The binder covers a surface of the nucleoid-associated protein BARBAKC583_1239 made of a glycine-rich loop, the neighbouring strand and a helical face that mixes acidic and nonpolar side chains. The binder is a nanobody, and residues are numbered sequentially along each chain, without an antibody numbering scheme.

Target: MNDMTNIMKKAKEMQQKMQQIQDEMVNLKVTGTAGGGLVSITLNGQNIISEVKIDPSLIKPEESEILEDLIMAAHNEAKEKISTAMAEKTQNITAGLPIPPGFKLPFS

Starting nanobody: EVKLVESGGGLVQPGGSLRLSCAASGSLSSFVLTGWYRQTPGKQRDLVADILKNGKEVYGDSVKGRFTISRDNTKNTVYLQMNSLKPEDTAVYYCYGLARGGRKYWGQGTQVTVSS

Modelled complex:
């Protein structure tokens, strides 16, 4: 059995999977909402906000506190969703690969 | 800690009416909004209605014009008046509240069944 060649192939495959995970995280997007959709926030896999939508009924000085609370709630929901989506994506990309002891996967 | 307790569910005929109540153990004024979601088996919870701190009401598309949410701050209670009920309204109805900081509180749910 050619153990060194097999080890090198598996290491290369793991490196390629890690690169694939990183590339796909930039394109991963989730949306959190609050107040039945009055506020929505979209995050990507780098936790960057790519979109904010606010219902015009909240764009008034007297509604500022409610708007602030709904923004926080929408963002917190998006954070929960992106964490779940990143874990699922990582698991799917690395499915079937033996993970050496001590090897750390990104976003796991 | 705030607890939410639903009541008023039951069996009702198509075209009938039902009123759900949600009693909070703490002040409703501590919530940014309170409202109702519903769930059928195997599906995610769907928005039925929200009432915001400022009194603004938001309804799911399938219930607009038939359901009315209201709030009585002196009784710490949120109501859902359901009129013109249809079999597709059959679900478990959950009261919920959103506190400042994003914490969500859920009741245990009350069954509504619309059937002949």

Every structure and effect on binding described here is computed, not measured. Each design makes replacements in the baseline, the best nanobody so far, and is compared with it.

## Design 1

Q: The binder's Leu33, in CDR1, grazes target Gly35 and Leu70. What does L33F do?

A: It is predicted to be tolerated. Phe33 packs against target Ala34, Gly35 and Leu70, but binder contacts with target Ile66 are lost, perhaps cancelling the gain. The baseline stays.

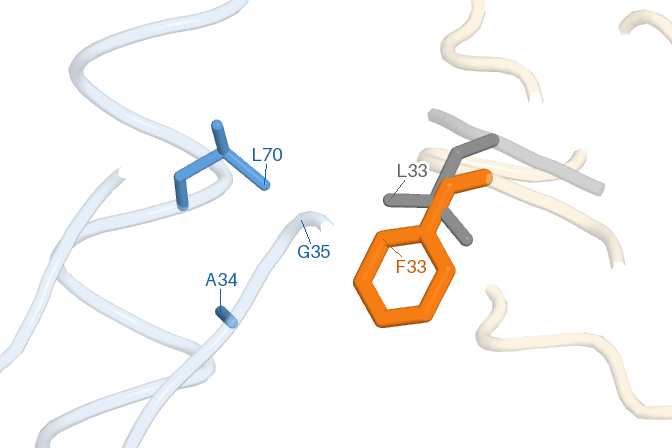
L33F beside target Ala34, Gly35 and Leu70, with the old side chain gray, the new one orange and target residues blue. Each close-up shows one of several predicted models, with close polar atoms joined by dashes; the text counts only contacts that most of the models share.

## Design 2

Q: The binder's Val32, in CDR1, rests against target Asp69. How does V32T fare?

A: Predicted affinity increases, and this becomes the baseline. Thr32 hydrogen-bonds to Asp69 and also packs on target Ile66, while the binder's Gly101 backbone gains a bond to Asp69. Threonine is similar to valine in shape, but its hydroxyl probably suits the carboxylate better.

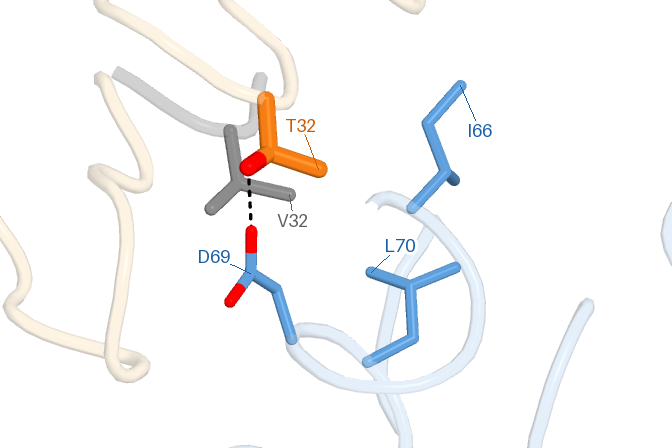
V32T with target Ile66, Asp69 and Leu70.

## Design 3

Q: What happens when G101S alters the CDR3 glycine whose backbone bonds to target Asp69?

A: A weaker binder is expected, so Gly101 stays. Ser101 makes no lasting contact, and the binder's Thr32 leaves target Ile66. The loop may sit less favorably against the helix.

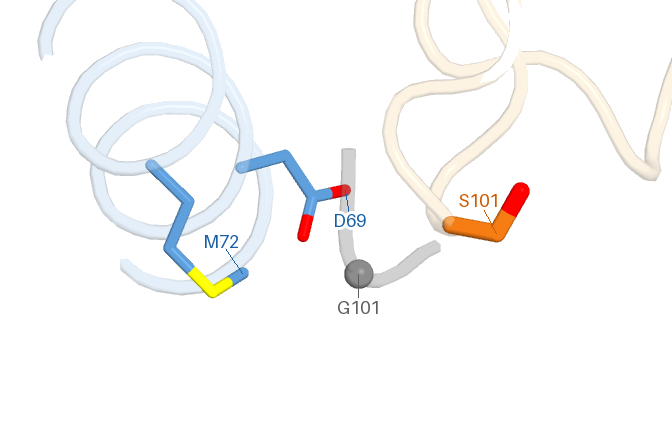
G101S with target Asp69 and Met72.

## Design 4

Q: Binder Leu33 grazes target Gly35 and Leu70, and Gly101 bonds to target Asp69. In CDR2, Asn54 meets target Glu63 and Ile66, and Val58 covers target Gly36 and Leu38. What follows from L33Y + N54H + V58R + G101I?

A: The set is predicted to be severely damaging and is dropped. No reliable bound arrangement emerges. All four side chains grow, so crowding is plausible, but none can be singled out.

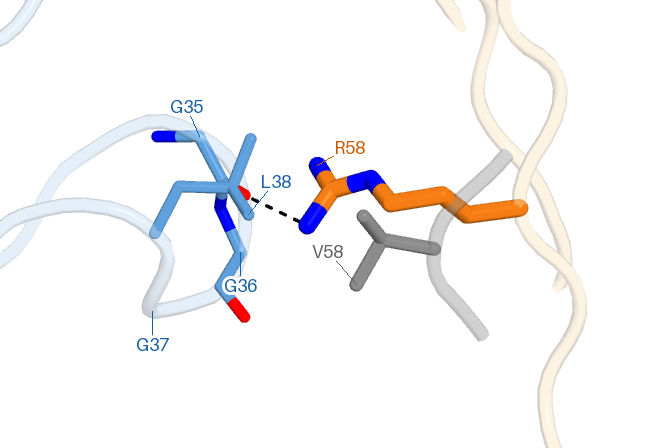
V58R with target Gly35, Gly36, Gly37 and Leu38.

## Design 5

Q: What does L33D do to the binder position lying loosely against target Gly35 and Leu70?

A: It is predicted to be advantageous and joins the baseline. Asp33 only brushes target Gly35, Gly36 and Leu70. The binder's Thr32 gains packing on Leu70, Asp50 trades its hydrogen bond to Gly36 for packing, and Gly101 loses its bond to target Asp69. These mixed shifts do not clearly explain the gain.

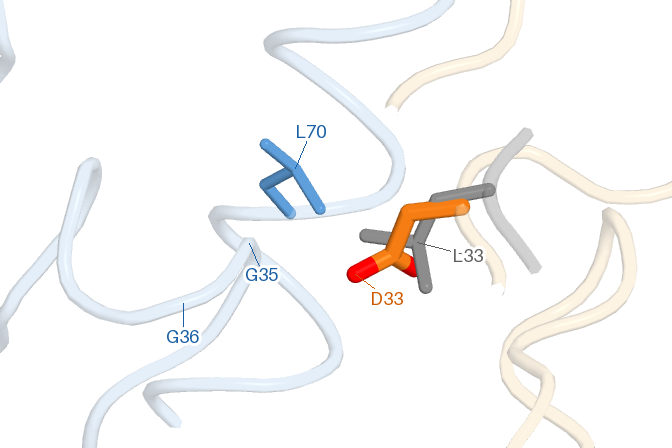
L33D with target Gly35, Gly36 and Leu70.

## Design 6

Q: The binder's Arg103, in CDR3, has no steady partner on the target. Does R103Q matter?

A: Predicted affinity is essentially unchanged. Gln103 also stays clear of the target, so the charge seems dispensable. The baseline keeps arginine.

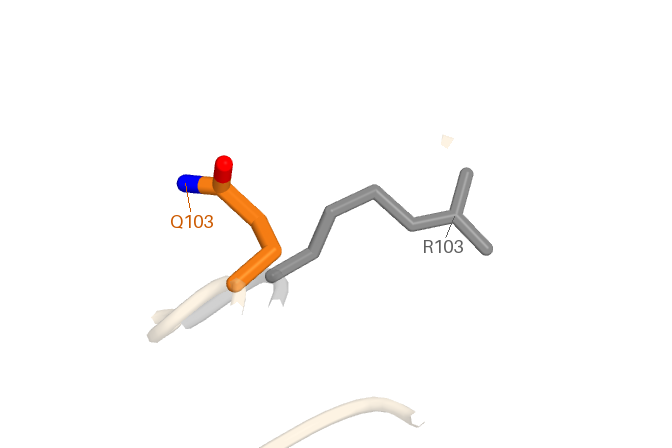
R103Q, with no target residue near enough to draw.

## Design 7

Q: Binder Lys53 packs on target Ile66, Val58 on Gly36 and Leu38, and Leu98 on Ala73, while binder Gly101 grazes target Asp69. How does K53P + V58L + L98Y + G101Q compare?

A: Predicted affinity decreases sharply, and the baseline stands. Leu58 keeps valine's contacts, Tyr98 hydrogen-bonds to the target backbone at Ala73 and Glu77, and Gln101 brushes target Asn76. However, Pro53 loses Ile66, and the binder's Thr32 loses its bond to Asp69 and some packing. Those losses may outweigh the new bonds, though no single replacement can be blamed.

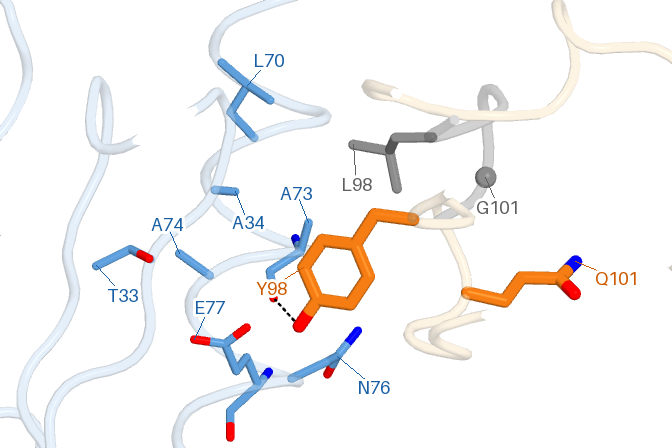
L98Y + G101Q with target Thr33, Ala34, Leu70, Ala73, Ala74, Asn76 and Glu77.

## Design 8

Q: The binder's Leu98, in CDR3, lies against target Ala73. What is the effect of L98V?

A: The replacement is predicted to be tolerated but is not carried forward. Val98 still packs on Ala73, suggesting that a smaller nonpolar group suffices. New hydrogen bonds elsewhere, to target Gly35 and Asp69, bring no evident benefit.

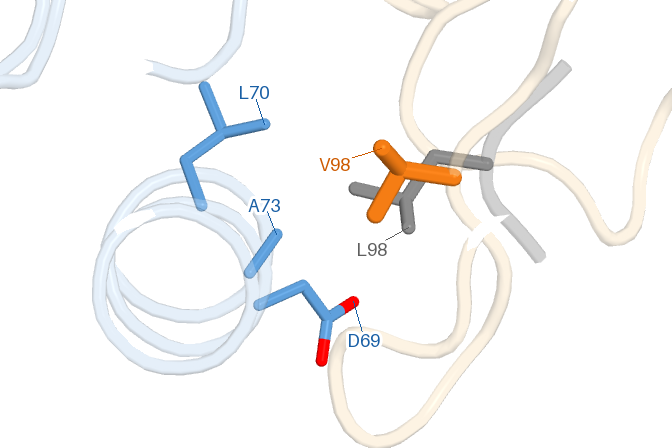
L98V with target Asp69, Leu70 and Ala73.

## Design 9

Q: Binder Gly101 now only skims target Asp69. What comes of G101R?

A: Predicted affinity holds level, as does the baseline. Arg101 bonds to Asp69 through its backbone, without a salt bridge. Position 101 can evidently take a large side chain, so size alone does not explain the serine result.

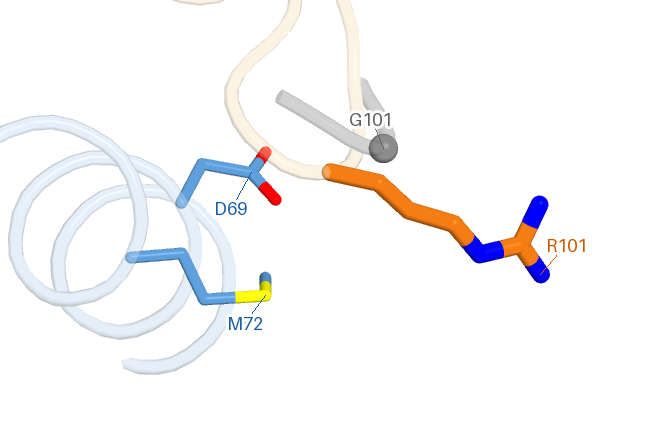
G101R with target Asp69 and Met72.

## Design 10

Q: Binder Thr32 bonds to target Asp69 and packs on Ile66 and Leu70. Binder Asp33 skims the glycine loop, Lys53 lies on target Ile66, and Gly102 has no steady contact. What does T32V + D33L + K53S + G102A do?

A: This is expected to be a weaker binder and is set aside. Ala102 gains packing on target Met72 and Ala73, but Val32 lacks the hydrogen bond, Leu33 sits loosely and Ser53 scarcely reaches Ile66. Undoing two earlier gains probably contributes.

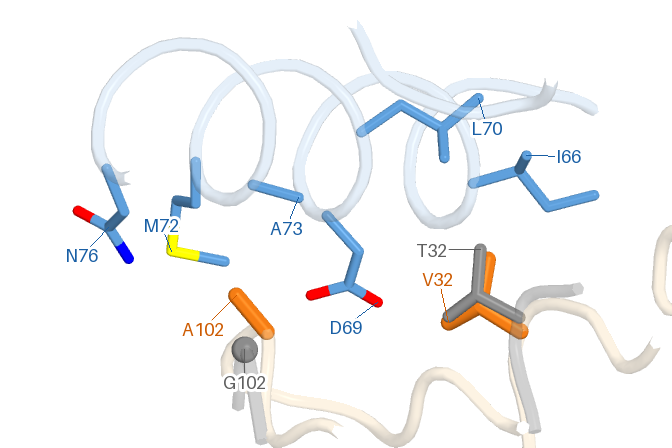
T32V + G102A with target Ile66, Asp69, Leu70, Met72, Ala73 and Asn76.

## Design 11

Q: The binder's Leu28, in CDR1, makes no steady target contact. How does L28I fare?

A: It is predicted to be tolerated, leaving the baseline as it is. Ile28 is equally uninvolved, which probably explains the lack of effect.

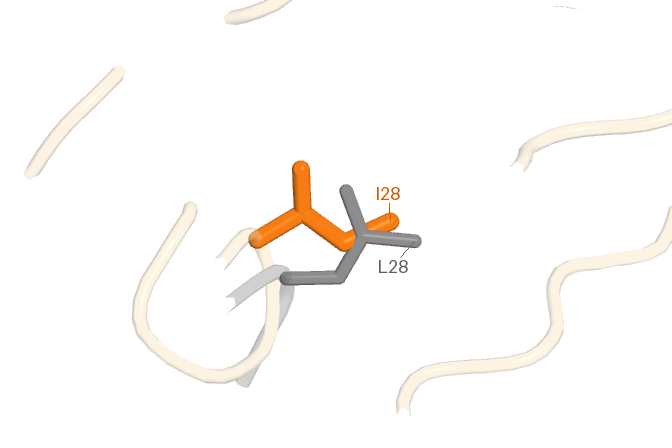
L28I, with no target residue within drawing range.

## Design 12

Q: Binder Leu28 and Gly102 lack steady contacts, Lys53 packs on target Ile66, and Gly101 skims target Asp69. What results from L28I + K53R + G101R + G102A?

A: A stronger binder is expected, and all four enter the baseline. Ile28 remains uninvolved, Arg53 keeps Ile66, the Arg101 backbone bonds to Asp69, and Ala102 packs on target Met72 and Ala73. L28I and G101R each made little difference alone, which points toward K53R, G102A or a joint effect.

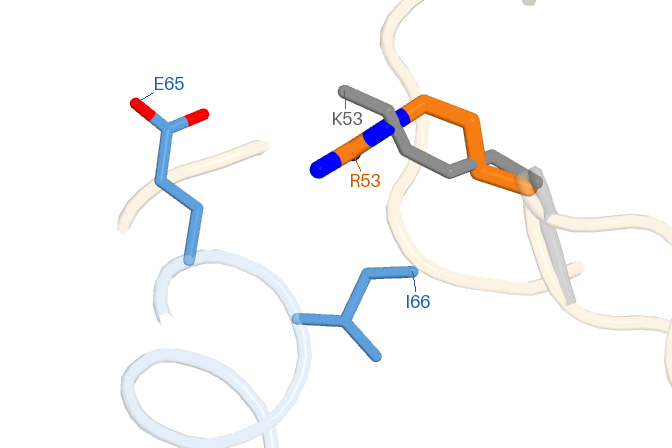
K53R with target Glu65 and Ile66.

## Design 13

Q: Binder Asp33 and Asp50 face the target's Gly35 and Gly36, Asn54 bonds to target Glu63, and Leu98 packs on target Ala73. What about D33K + D50E + N54Y + L98G?

A: Predicted affinity decreases steeply, and the set is discarded. No trustworthy complex is obtained. Longer side chains may crowd the glycine loop while glycine removes nonpolar packing, but these effects cannot be separated.

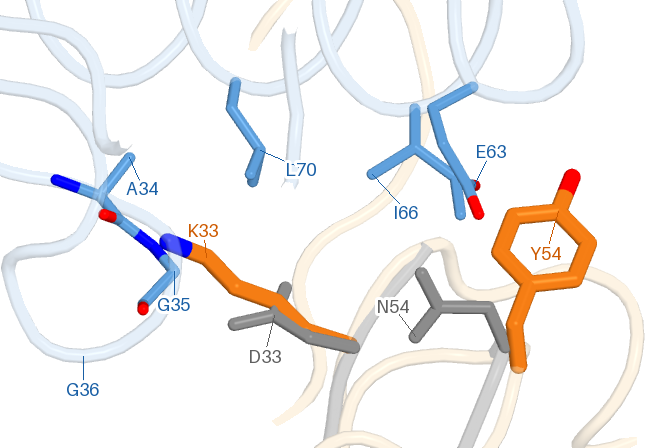
N54Y + D33K, laid onto the earlier design's pose, with target Ala34, Gly35, Gly36, Glu63, Ile66 and Leu70.

## Design 14

Q: How does L98D affect the binder leucine that packs on target Ala73?

A: It is predicted to be damaging, so leucine stays. Asp98 still touches Ala73, but the binder's Thr32 loses its bond to target Asp69, even as binder Arg53 gains a salt bridge there. Unlike leucine or valine, a carboxylate probably fits poorly on a nonpolar spot in an acidic helix.

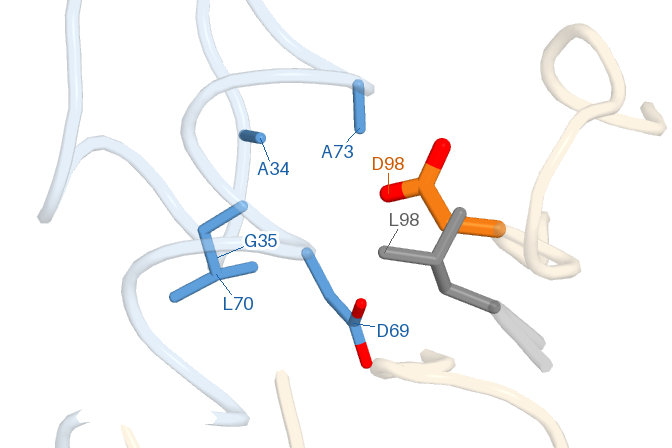
L98D with target Ala34, Gly35, Asp69, Leu70 and Ala73.

## Design 15

Q: The binder's Asp50, in CDR2, packs against target Gly35 and Gly36. What does D50R do?

A: A much weaker binder is expected, and Asp50 is retained. Arg50 keeps only Gly35, and a new salt bridge from binder Arg53 to target Glu65 does not compensate. Arginine's length or reversed charge may be unsuitable so close to the target backbone.

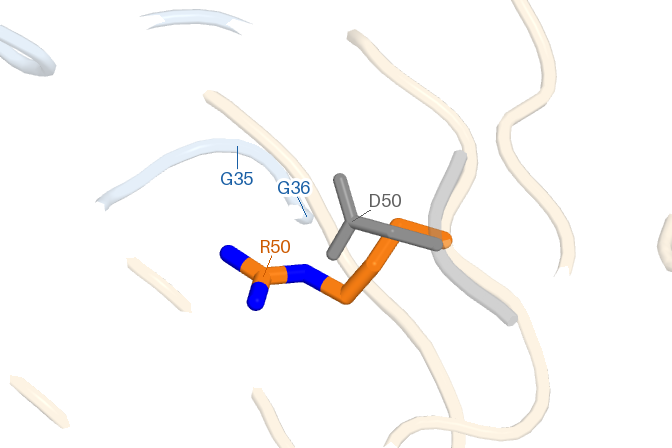
D50R with target Gly35 and Gly36.

## Design 16

Q: The binder's Lys104, in CDR3, forms a salt bridge with target Glu77. What follows from K104Q?

A: Predicted affinity hardly moves, and the baseline keeps lysine. Gln104 has no steady contact, so the bridge seems to add little, as is common for ion pairs exposed to water.

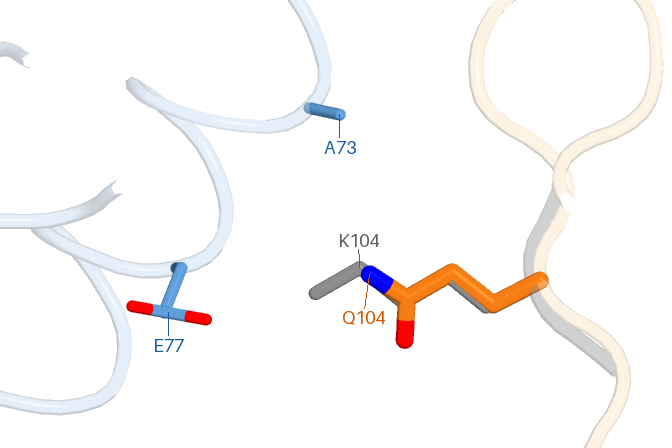
K104Q with target Ala73 and Glu77.

## Design 17

Q: Binder Ala102 packs on target Met72 and Ala73. How does A102N compare?

A: It is predicted to be tolerated and is not adopted. Asn102 exchanges Met72 for target Asn76, while binder Leu52 gains target Ile66 and binder Arg100 loses its bridge to target Glu65. The changes may roughly balance.

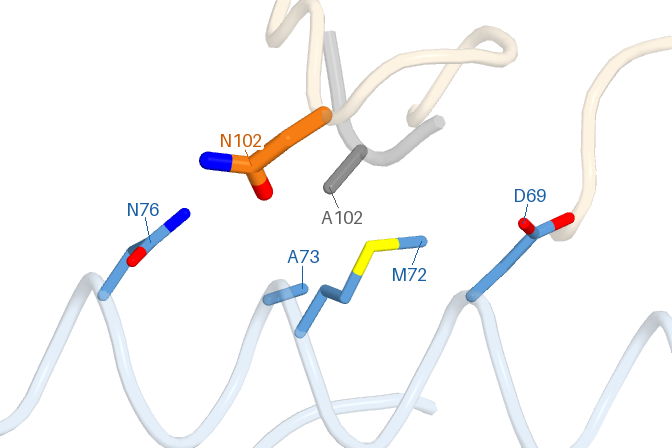
A102N with target Asp69, Met72, Ala73 and Asn76.

## What the predictions favor

The best overall is design 12, carrying L28I + V32T + L33D + K53R + G101R + G102A. It is expected to be a much stronger binder than the starting nanobody, and its interface is modelled with confidence.

Final nanobody: EVKLVESGGGLVQPGGSLRLSCAASGSISSFTDTGWYRQTPGKQRDLVADILRNGKEVYGDSVKGRFTISRDNTKNTVYLQMNSLKPEDTAVYYCYGLARRARKYWGQGTQVTVSS

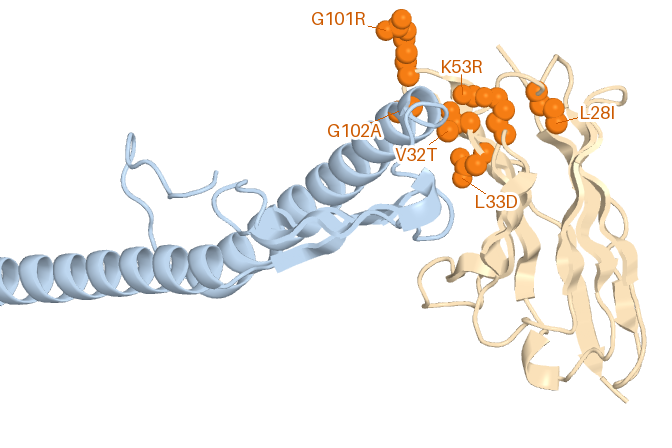
The final complex, with the target pale blue, the binder pale orange and side chains that differ from the start as orange spheres.

Along the target's helix, the predictions favor threonine at binder position 32, bonding to Asp69 while packing on Ile66 and Leu70, and a nonpolar leucine or valine at 98 over Ala73. Alanine or asparagine at 102 also fits there. The binder's Arg53 and Asn54 cover target Ile66 and Glu63, and its Arg100 pairs with target Glu65 and Asp69, though their separate contributions are untested.

At the target's glycine loop, the predictions favor aspartate at binder positions 33 and 50. Binder Leu47, Leu52, Lys56 and Val58 supply the surrounding packing on target Gly36 and Leu38. Binder positions 28, 103 and 104 appear less demanding.

The replacements to avoid are arginine at 50, aspartate at 98 and serine at 101, along with combinations that enlarge several interface side chains at once. An added contact or positive charge does not by itself raise predicted affinity for this acidic surface.